Mutating a minibinder against a bacterial ChrR-like cupin domain

The site on this bacterial ChrR-like cupin domain-containing protein posed a mixed chemical problem. Small nonpolar side chains on its strands and loops lay among arginines and acidic residues, so a binder had to cover a low hydrophobic surface while accommodating charges of both signs.

Target sequence: MSQILQQMTGIQPEVAIEAIPSDERVWVLQAPNVWFRPLFFNTLSGGWCNLLRVRRSGVLSRHIHPAPVFAYVIKGSWRYLEHDWVASAGTFAFEPPGEIHTLVVDADNESDEMITFFNVSGAMIYLDDAGRQVGYEDVFNKIDMCRKHYREVGLGEDYVDQFIR

Starting binder, a helical miniprotein of 72 residues: SEEKERLAEELAKYLENPPPEAQEKFLEYAARKIRDEPGISMEEFQDELDDAVVKLQLESARKWLKREKKGQ

Folding the sequences together gives this model.
Amino acid sequence: MSQILQQMTGIQPEVAIEAIPSDERVWVLQAPNVWFRPLFFNTLSGGWCNLLRVRRSGVLSRHIHPAPVFAYVIKGSWRYLEHDWVASAGTFAFEPPGEIHTLVVDADNESDEMITFFNVSGAMIYLDDAGRQVGYEDVFNKIDMCRKHYREVGLGEDYVDQFIR
Amino acid sequence: SEEKERLAEELAKYLENPPPEAQEKFLEYAARKIRDEPGISMEEFQDELDDAVVKLQLESARKWLKREKKGQ
């Protein structure tokens, strides 16, 4: 006897957006020459999706993730100083929790910018030279960064709400 | 300039956006440059400073990695 899927109730709204719009205001500064563009914030599981953009050269400082990271490179290339492989356009990467990473984009004439999709679970914990925690990012303070930025650039602090579930 | 380099060194100590007092120093530097060299844009100053900061961040990260390998 075949079953028909019953209509479900309480389903959260989908998110379908232009990931790289022409409106530059969507990009939130994270570090010198490094921006992120939010796509999705999951406040129940504690993770997020964003695009990372680096122009010319940039560093995402030494950090660790206590949970998995998935990446897909859309444009350009980057590497972790701690590893030998290079992530270039079309690369999918799985990053196990616990690895120490320093993301680097060197100045490169092949592309004006690097853009990578990241799905991050848990947190980013920034480390100093002694391995002490000196920074911390999770879904909640990334949302706060977005609210501050979108207020300042005229999109309004509520602009980020469309990405929150 | 040496002032630009000193400013870049100060800013490179931060993991993310610099605190307000460091940003204020950048604005003061930019205002002096615009006054002294008409026709230079704020965007050019920001890019030059950001590029200098990144260079210092890369140097620091590579030094740390060398020490880590020697400590093994």
């Amino acid at each position: 006897m075949s079953q028909i899927l019953q209509q479900m109730t309480g389903i959260q709204p989908e998110v379908a957006i232009e990931a790289i719009p022409s409106d530059e205001r969507v990009w939130v500064l994270q570090a010198p020459n490094v921006w992120f563009r939010p796509l999705f914030f999951n406040t129940l599981s504690g993770g997020w999706c964003n695009l990372l953009r680096v122009r010319r050269s940039g560093v995402l400082s030494r950090h660790i993730h206590p949970a998995p990271v998935f990446a897909y490179v859309i444009k350009g290339s980057w590497r972790y100083l701690e590893h030998d492989w290079v992530a270039s356009a079309g690369t999918f990467a799985f990053e196990p929790p616990g690895e120490i990473h320093t993301l680097v984009v060197d100045a490169d004439n092949e592309s004006d910018e690097m853009i990578t999709f990241f799905n991050v679970s848990g947190a980013m914990i920034y480390l100093d030279d002694a391995g002490r925690q000196v920074g911390y990012e999770d879904v909640f303070n990334k949302i706060d960064m977005c609210r501050k930025h979108y207020r300042e650039v005229g999109l309004g602090e509520d602009y980020v709400d469309q990405f929150i579930r | 300039s040496e002032e630009k380099e000193r400013l870049a060194e100060e800013l490179a100590k931060y993991l993310e956006n610099p605190p307000p007092e460091a940003q204020e120093k950048f604005l003061e530097y930019a205002a002096r440059k615009i006054r002294d060299e008409p026709g230079i844009s704020m965007e050019e100053f920001q890019d030059e400073l950001d590029d200098a900061v990144v260079k210092l961040q890369l140097e620091s990260a590579r030094k740390w990695l060398k020490r880590e390998k020697k400590g093994q």

Every structure and every effect on binding described here came from computation, and none was measured.

In the starting model, the binder's third helix made most of the interface. Its Asp47 and Asp51 formed salt bridges with target Arg56, and Asp51 also hydrogen bonded to target Asn33. Asp50, Val53 and Val54 gathered around target Pro32, with Val54 extending to target Ser57 and Gly58. Farther along, Gln57, Leu58 and Leu65 covered a patch formed by target Val59, Val104 and Leu81. Binder Arg62 paired with target Asp106, Trp64 lay against target Arg62 and Asp129, and Arg67 paired with that same aspartate. From the first helix, Leu15 reached target Tyr126 and Val134.

A script chose the mutations. Each mutant was built from the incumbent, the best design at that point, and compared with it. Residues below belong to the binder unless assigned to the target.

Mutant 1. Ala52 to Glu, in the third helix, gave much higher predicted affinity. Neither side chain had a lasting contact with the target. The differences appeared elsewhere: Tyr14 settled against target Ala31 and Pro32, and Asn17 against target Val134. The glutamate may have influenced how the binder's helices sat together, but the contacts did not reveal a mechanism. This mutant became the incumbent.

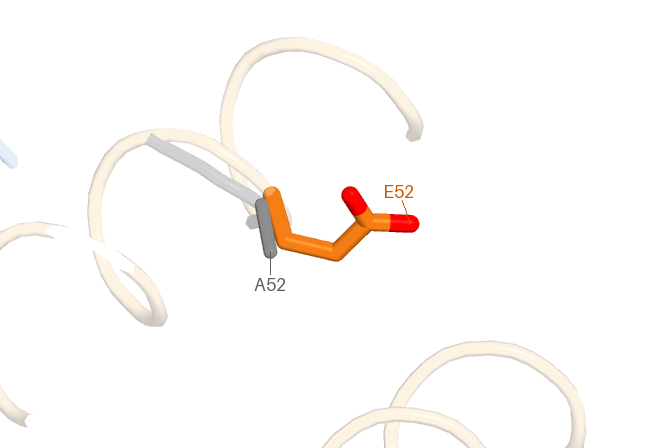
Ala52 to Glu, with the old side chain gray and the new one orange; target residues, blue in these close-ups, were too distant to draw here. Each close-up shows one of several predicted models, with close polar atoms joined by dashes; the text counts only contacts that most of the models share.

Mutant 2. Pro19 to Leu, in the loop after the first helix, together with Val54 to Leu, in the third helix, underperformed badly in silico. Pro19 had only grazed target Asp129, whereas Val54 had nestled against target Pro32, Ser57 and Gly58. The mutant could not be placed reliably, so its contacts were unknown. Leucine may have been too long for a spot so near the target backbone, or losing proline may have loosened the loop. Neither mutation was kept.

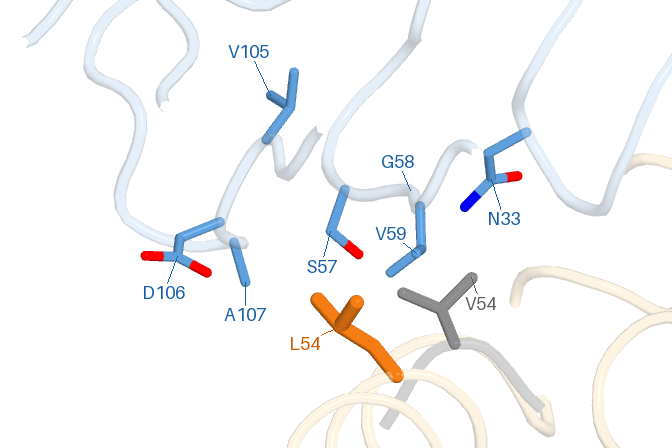
Val54 to Leu, with surrounding target residues including Asn33, Ser57, Gly58 and Val59.

Mutant 3. Arg62 to Gln, in the third helix, was predicted to weaken binding. The arginine's salt bridge with target Asp106 gave way to a glutamine resting on target Leu81. Arg67 also lost its pairing with target Asp129, Leu58 left target Val59, and Asn17 left target Val134. The neutral amide apparently offered too little to offset these losses, and the incumbent stood.

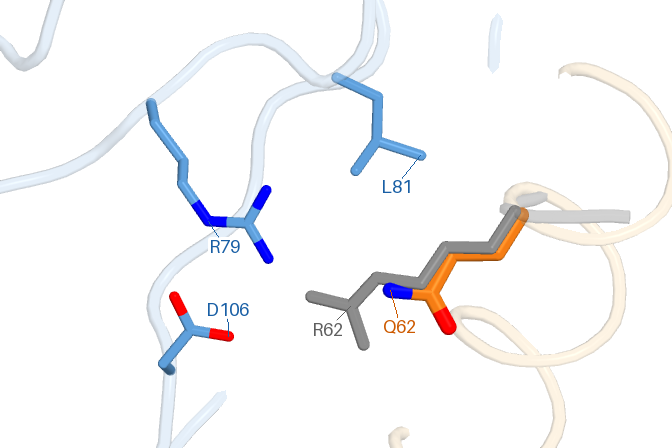
Arg62 to Gln in the binder, beside target Arg79, Leu81 and Asp106.

Mutant 4. With Leu11 to Val in the first helix and Asp51 to Glu in the third, predicted binding was much weaker. Leu11 had brushed target Pro32, and valine made no consistent contact. Glu51 kept the hydrogen bond to target Asn33 and the salt bridge to target Arg56, and added a hydrogen bond to target Ser57, but no longer lay snugly against the arginine. Tyr14 lost target Ala31, and Asn17 lost target Val134. Either the longer acid or the shorter, branched valine could have disturbed the fit. Both were discarded.

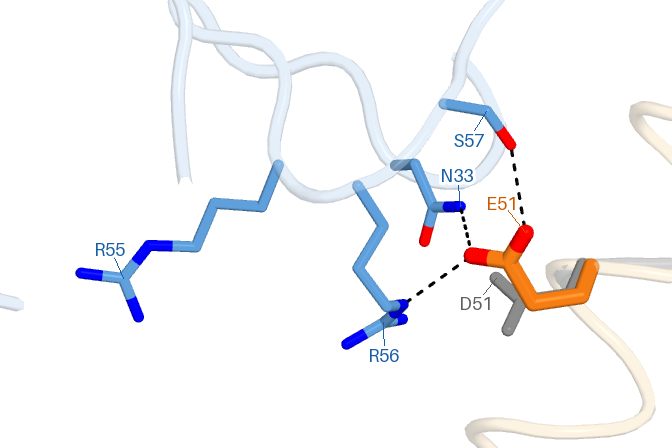
Asp51 to Glu, near target Asn33, Arg55, Arg56 and Ser57.

Mutant 5. Val54 to Gln and Ala61 to Arg, both in the third helix, were strongly disfavored by the calculation as a pair. No trustworthy bound arrangement emerged. Val54 had fitted against target Pro32, Ser57 and Gly58, and Ala61 had sat just within reach of target Leu81 and Thr102. Both replacements were longer and more polar, so crowding or burial of a polar group was plausible at either position. The incumbent was retained.

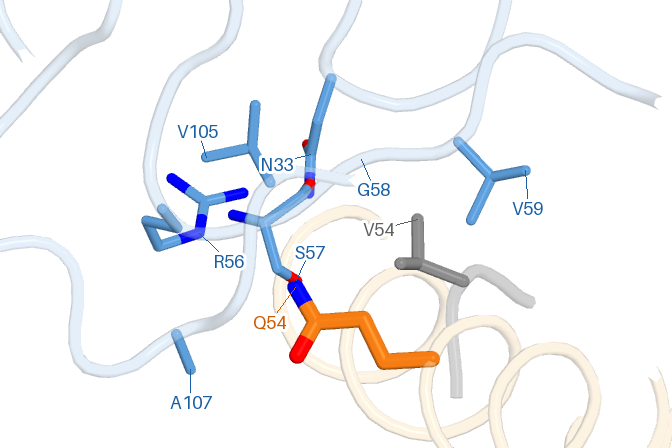
Val54 to Gln, with the mutant laid onto the earlier design's pose near target Asn33, Ser57, Gly58 and Val59.

Mutant 6. Arg62 to Glu and Trp64 to Arg, late in the third helix, together outperformed the incumbent in silico. Position 62 changed partners from target Asp106 to target Arg79, which lay close enough to receive the reversed charge. Tryptophan had rested on target Arg62 and Asp129 and hydrogen bonded to the aspartate's backbone. Arg64 still lay against both and now formed a salt bridge with the aspartate. It also brought positive charge near target Arg62, perhaps offset by a new bridge from Glu68 to that residue. Leu58 lost target Val59. This comparison could not divide the credit, and both mutations were carried forward.

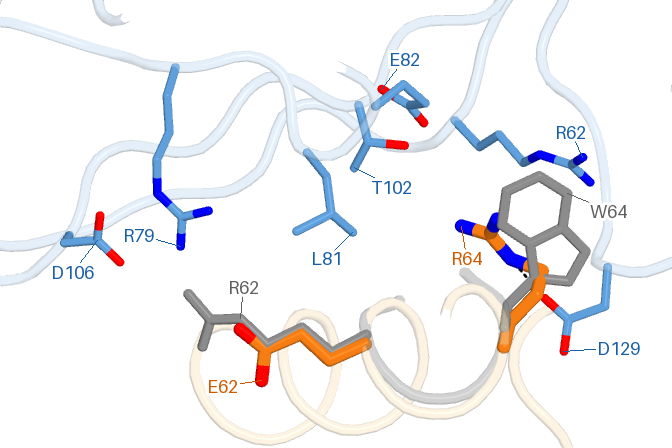
Arg62 to Glu and Trp64 to Arg in the binder, with target residues including Arg62, Arg79, Asp106 and Asp129.

Mutant 7. Val54 to Ala, in the middle of the third helix, lowered predicted affinity sharply. Valine had filled the space by target Pro32, Ser57 and Gly58, while alanine only skimmed target Ser57, Gly58 and Val59. Asn17 came away from target Asp128 and Val134, and Glu62 from target Arg79, although Arg64 gained a bridge to target Glu82. Removing two methyl groups probably left the center of the interface underfilled. Taken with the leucine and glutamine double mutants, this suggested a narrow size preference. Valine stayed.

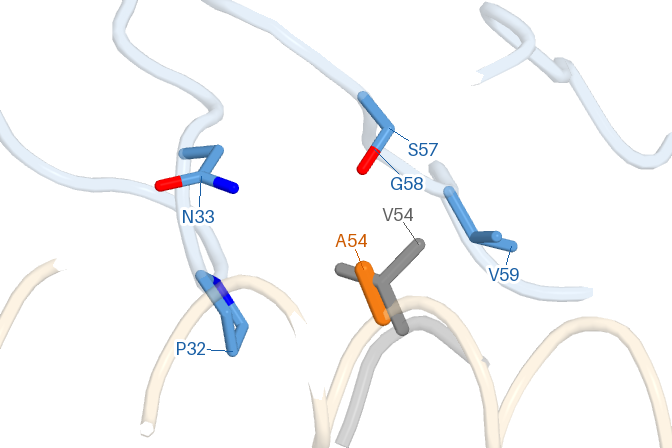
Val54 to Ala, facing target Pro32, Asn33, Ser57, Gly58 and Val59.

Mutant 8. Asp36 to Glu, in the second helix, left predicted binding essentially unchanged. Neither acid engaged the target, and a small change that preserved charge away from the interface had little to disturb. The mutation was not adopted.

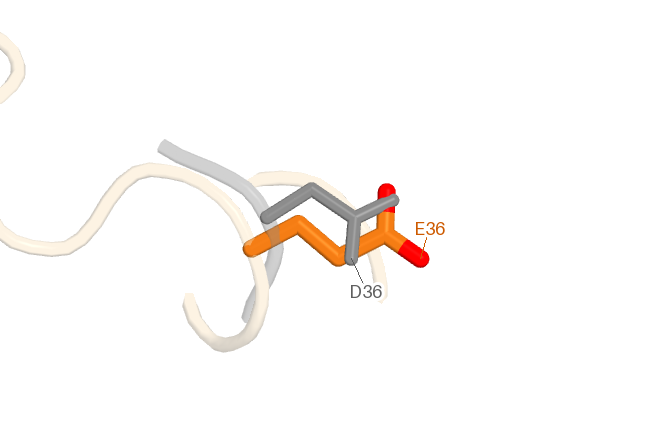
Asp36 to Glu, with no target residue near enough to be drawn.

Mutant 9. Arg64 to Met, in the third helix, performed about as well as the incumbent in silico. Methionine still lay along target Arg62 and Asp129, giving up both the salt bridge to the aspartate and the repulsion from the arginine. Glu62 exchanged its bridge to target Arg79 for contact with target Leu81. The electrostatic changes at position 64 may have canceled, or a long side chain covering the surface may have been sufficient. Arginine was retained.

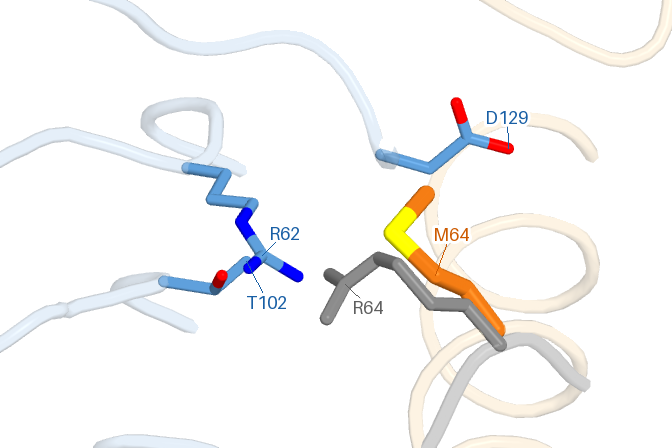
Arg64 to Met, next to target Arg62, Thr102 and Asp129.

Mutant 10. For Asn17 to His, in the loop after the first helix, the calculation showed no clear preference. Histidine rested on target Asp128 and Val134 just as asparagine had. This edge of the site seemed to accept either compact polar side chain, and the incumbent was unchanged.

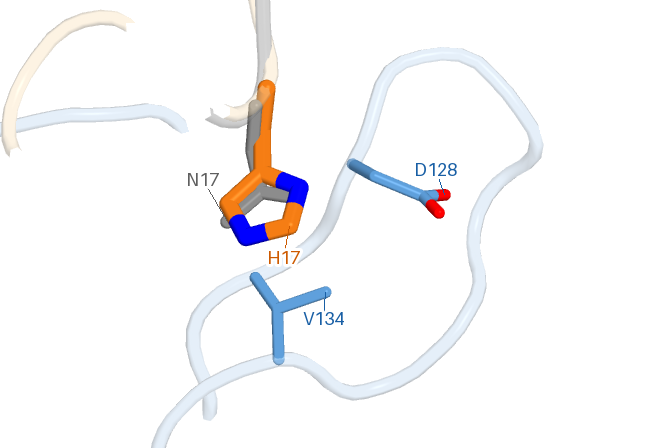
Asn17 to His, alongside target Asp128 and Val134.

Mutant 11. Asn17 to Phe, at the same loop position, underperformed in silico. Instead of meeting target Asp128 and Val134, the phenyl ring lay on target Ala31 and Pro32, and Tyr14 lost its own contact with that alanine. The larger nonpolar group appeared to compete with Tyr14 for the same surface while abandoning the earlier contacts. It was not kept.

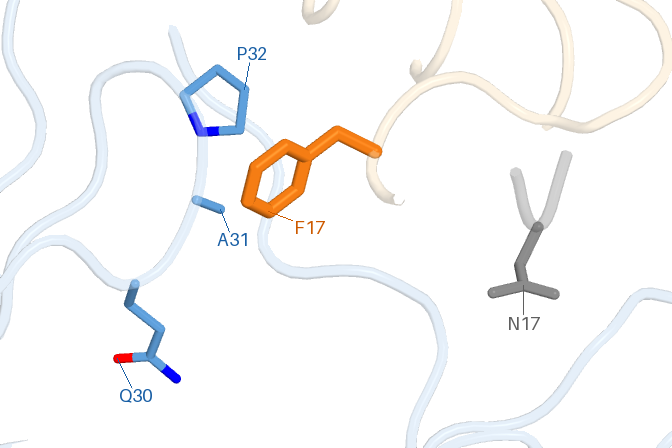
Asn17 to Phe, with the old binder laid onto the new pose by target Gln30, Ala31 and Pro32.

Mutant 12. Tyr14 to Asn, in the first helix, combined with Asn17 to Gln, in the following loop, gave weaker predicted binding. Tyrosine had spanned target Ala31 and Pro32, but asparagine reached only the proline. Gln17 lost target Asp128 and scarcely met target Val134. Thinner coverage of these nonpolar spots was a likely cause, though the two effects could not be separated. The incumbent remained.

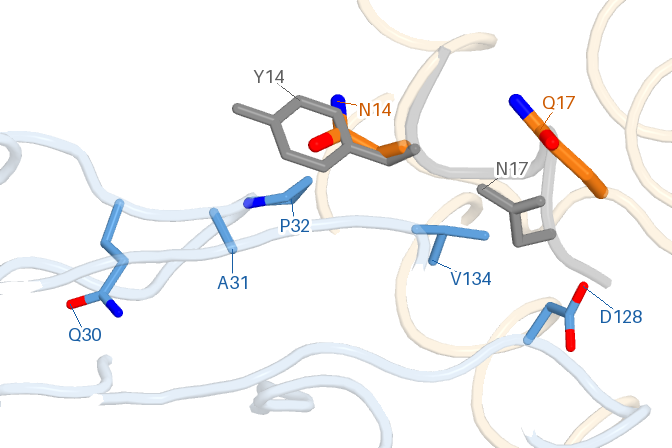
Tyr14 to Asn and Asn17 to Gln, near target Gln30, Ala31, Pro32, Asp128 and Val134.

Mutant 13. Val53 to Ser, in the third helix, was predicted to weaken binding greatly. Serine still touched target Pro32, but Asn17 lost both target Asp128 and Val134. A small hydroxyl side chain was presumably a poorer partner for the proline ring than valine, and may have given the neighboring binder structure less support. The contacts alone did not account for the size of the drop. Valine was retained.

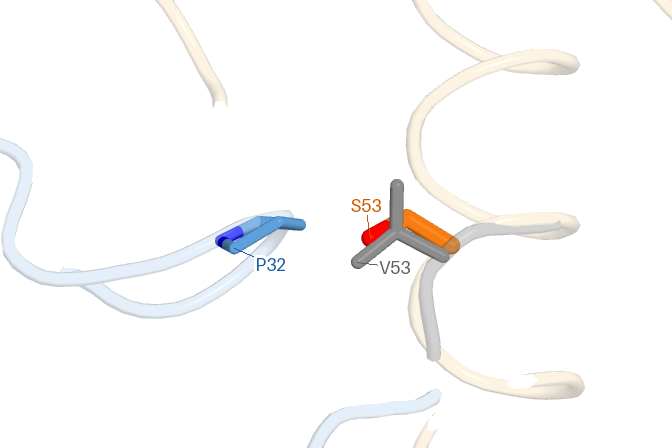
Val53 to Ser, against target Pro32.

Mutant 14. After Arg64 to Lys and Glu68 to Asp, both near the end of the third helix, predicted affinity was far lower. Lys64 touched target Asp129 and hydrogen bonded to its backbone but formed no salt bridge. It also remained near the positive charge of target Arg62 without lying against that residue. Asp68 kept the bridge to target Arg62. Elsewhere, Glu16 approached the like charge of target Asp128, Asn17 lost its contacts, and Glu62 parted from target Arg79. Although both mutations preserved charge, their altered shapes may have shifted the binder. Neither was carried forward.

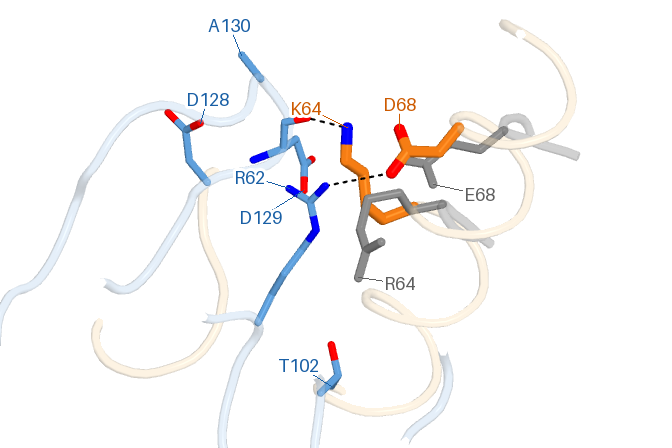
Arg64 to Lys and Glu68 to Asp, with target residues including Arg62, Asp128 and Asp129.

Mutant 15. Pro18 to Asp, in the loop after the first helix, was favored by the calculation. Neither residue made a persistent target contact, and Asn17 lost target Asp128 while Glu62 lost its bridge to target Arg79. The contacts therefore did not explain the gain, which might have come from a freer loop backbone or the added charge. This mutant became the incumbent.

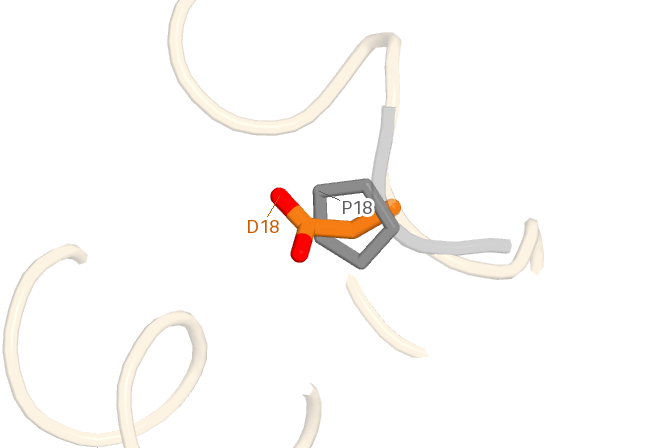
Pro18 to Asp, with no target residue within drawing range.

Mutant 16. Arg64 to Trp, which restored the starting residue in the third helix, made no appreciable difference to predicted affinity. Tryptophan covered target Arg62 and Asp129 as arginine had, with a backbone hydrogen bond to the aspartate in place of the salt bridge. The nearby like charge disappeared, as did the bridge from Glu68 to target Arg62. This tie hinted that Glu62 had supplied the gain in mutant 6, although the loop had changed since then. Arg64 stayed.

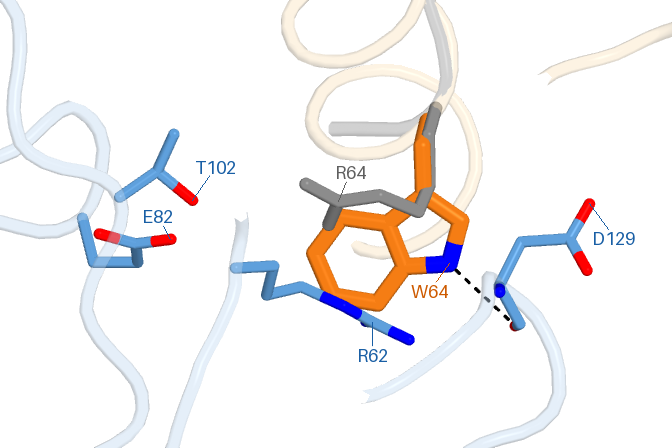
Arg64 to Trp, near target Arg62, Glu82, Thr102 and Asp129.

Mutant 17. Asn17 to Tyr in the loop and Leu58 to Tyr in the third helix together lowered predicted affinity. Asparagine had touched only target Val134. Tyr17 reached target Asp128 as well and hydrogen bonded to the backbone of target Val134, while its own backbone bonded to that of target Asp129. Pro19 also met that aspartate. Tyr58 kept leucine's contacts with target Leu81 and Val104 and added a hydrogen bond to target Arg79. These extra contacts did not explain the loss, though strain from the bulky rings or the cost of desolvating polar groups might have. Neither mutation was kept.

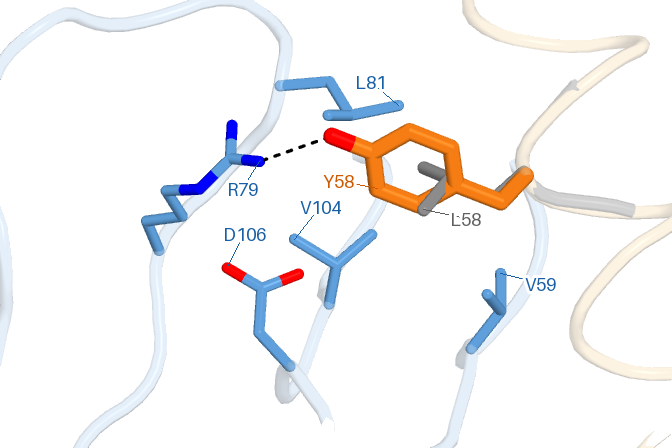
Leu58 to Tyr, among target Val59, Arg79, Leu81, Val104 and Asp106.

The best design overall was mutant 15, which carried Pro18 to Asp, Ala52 to Glu, Arg62 to Glu and Trp64 to Arg. Its interface was modelled with confidence, and its predicted binding was much stronger than that of the starting binder.

Final sequence: SEEKERLAEELAKYLENDPPEAQEKFLEYAARKIRDEPGISMEEFQDELDDEVVKLQLESAEKRLKREKKGQ

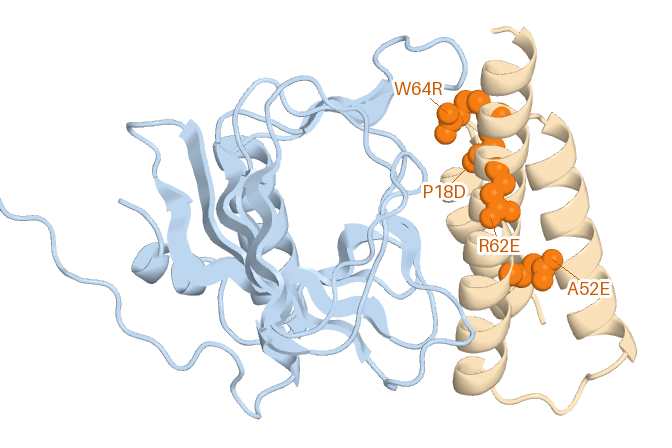
The final complex, with the target pale blue, the binder pale orange and the side chains that differ from the start as orange spheres.

The predictions favored a closely fitted nonpolar center, with valines at binder positions 53 and 54 over target Pro32 and the adjoining Ser57 and Gly58. The preferred model extended this with Tyr14 on target Ala31 and Pro32, Gln57 on target Val59, and Leu58 and Leu65 on the patch formed by target Leu81 and Val104. Charged residues flanked it: Asp47 and Asp51 met target Arg56, Arg67 met target Asp129, and Glu68 met target Arg62.

Position 64 accepted arginine, methionine or tryptophan, each able to lie across target Arg62 and Asp129. Position 17 did best with asparagine or histidine near target Val134. The calculations also favored Glu52 and Asp18, and probably Glu62, although none held a steady target contact in the final model. They argued against shrinking Val54, putting serine at 53, glutamine at 62 or phenylalanine at 17. On the less certain evidence of double mutants, they also disfavored longer side chains at 54, added tyrosines at 17 and 58, and swaps that kept the charge but changed the reach at 51, 64 and 68.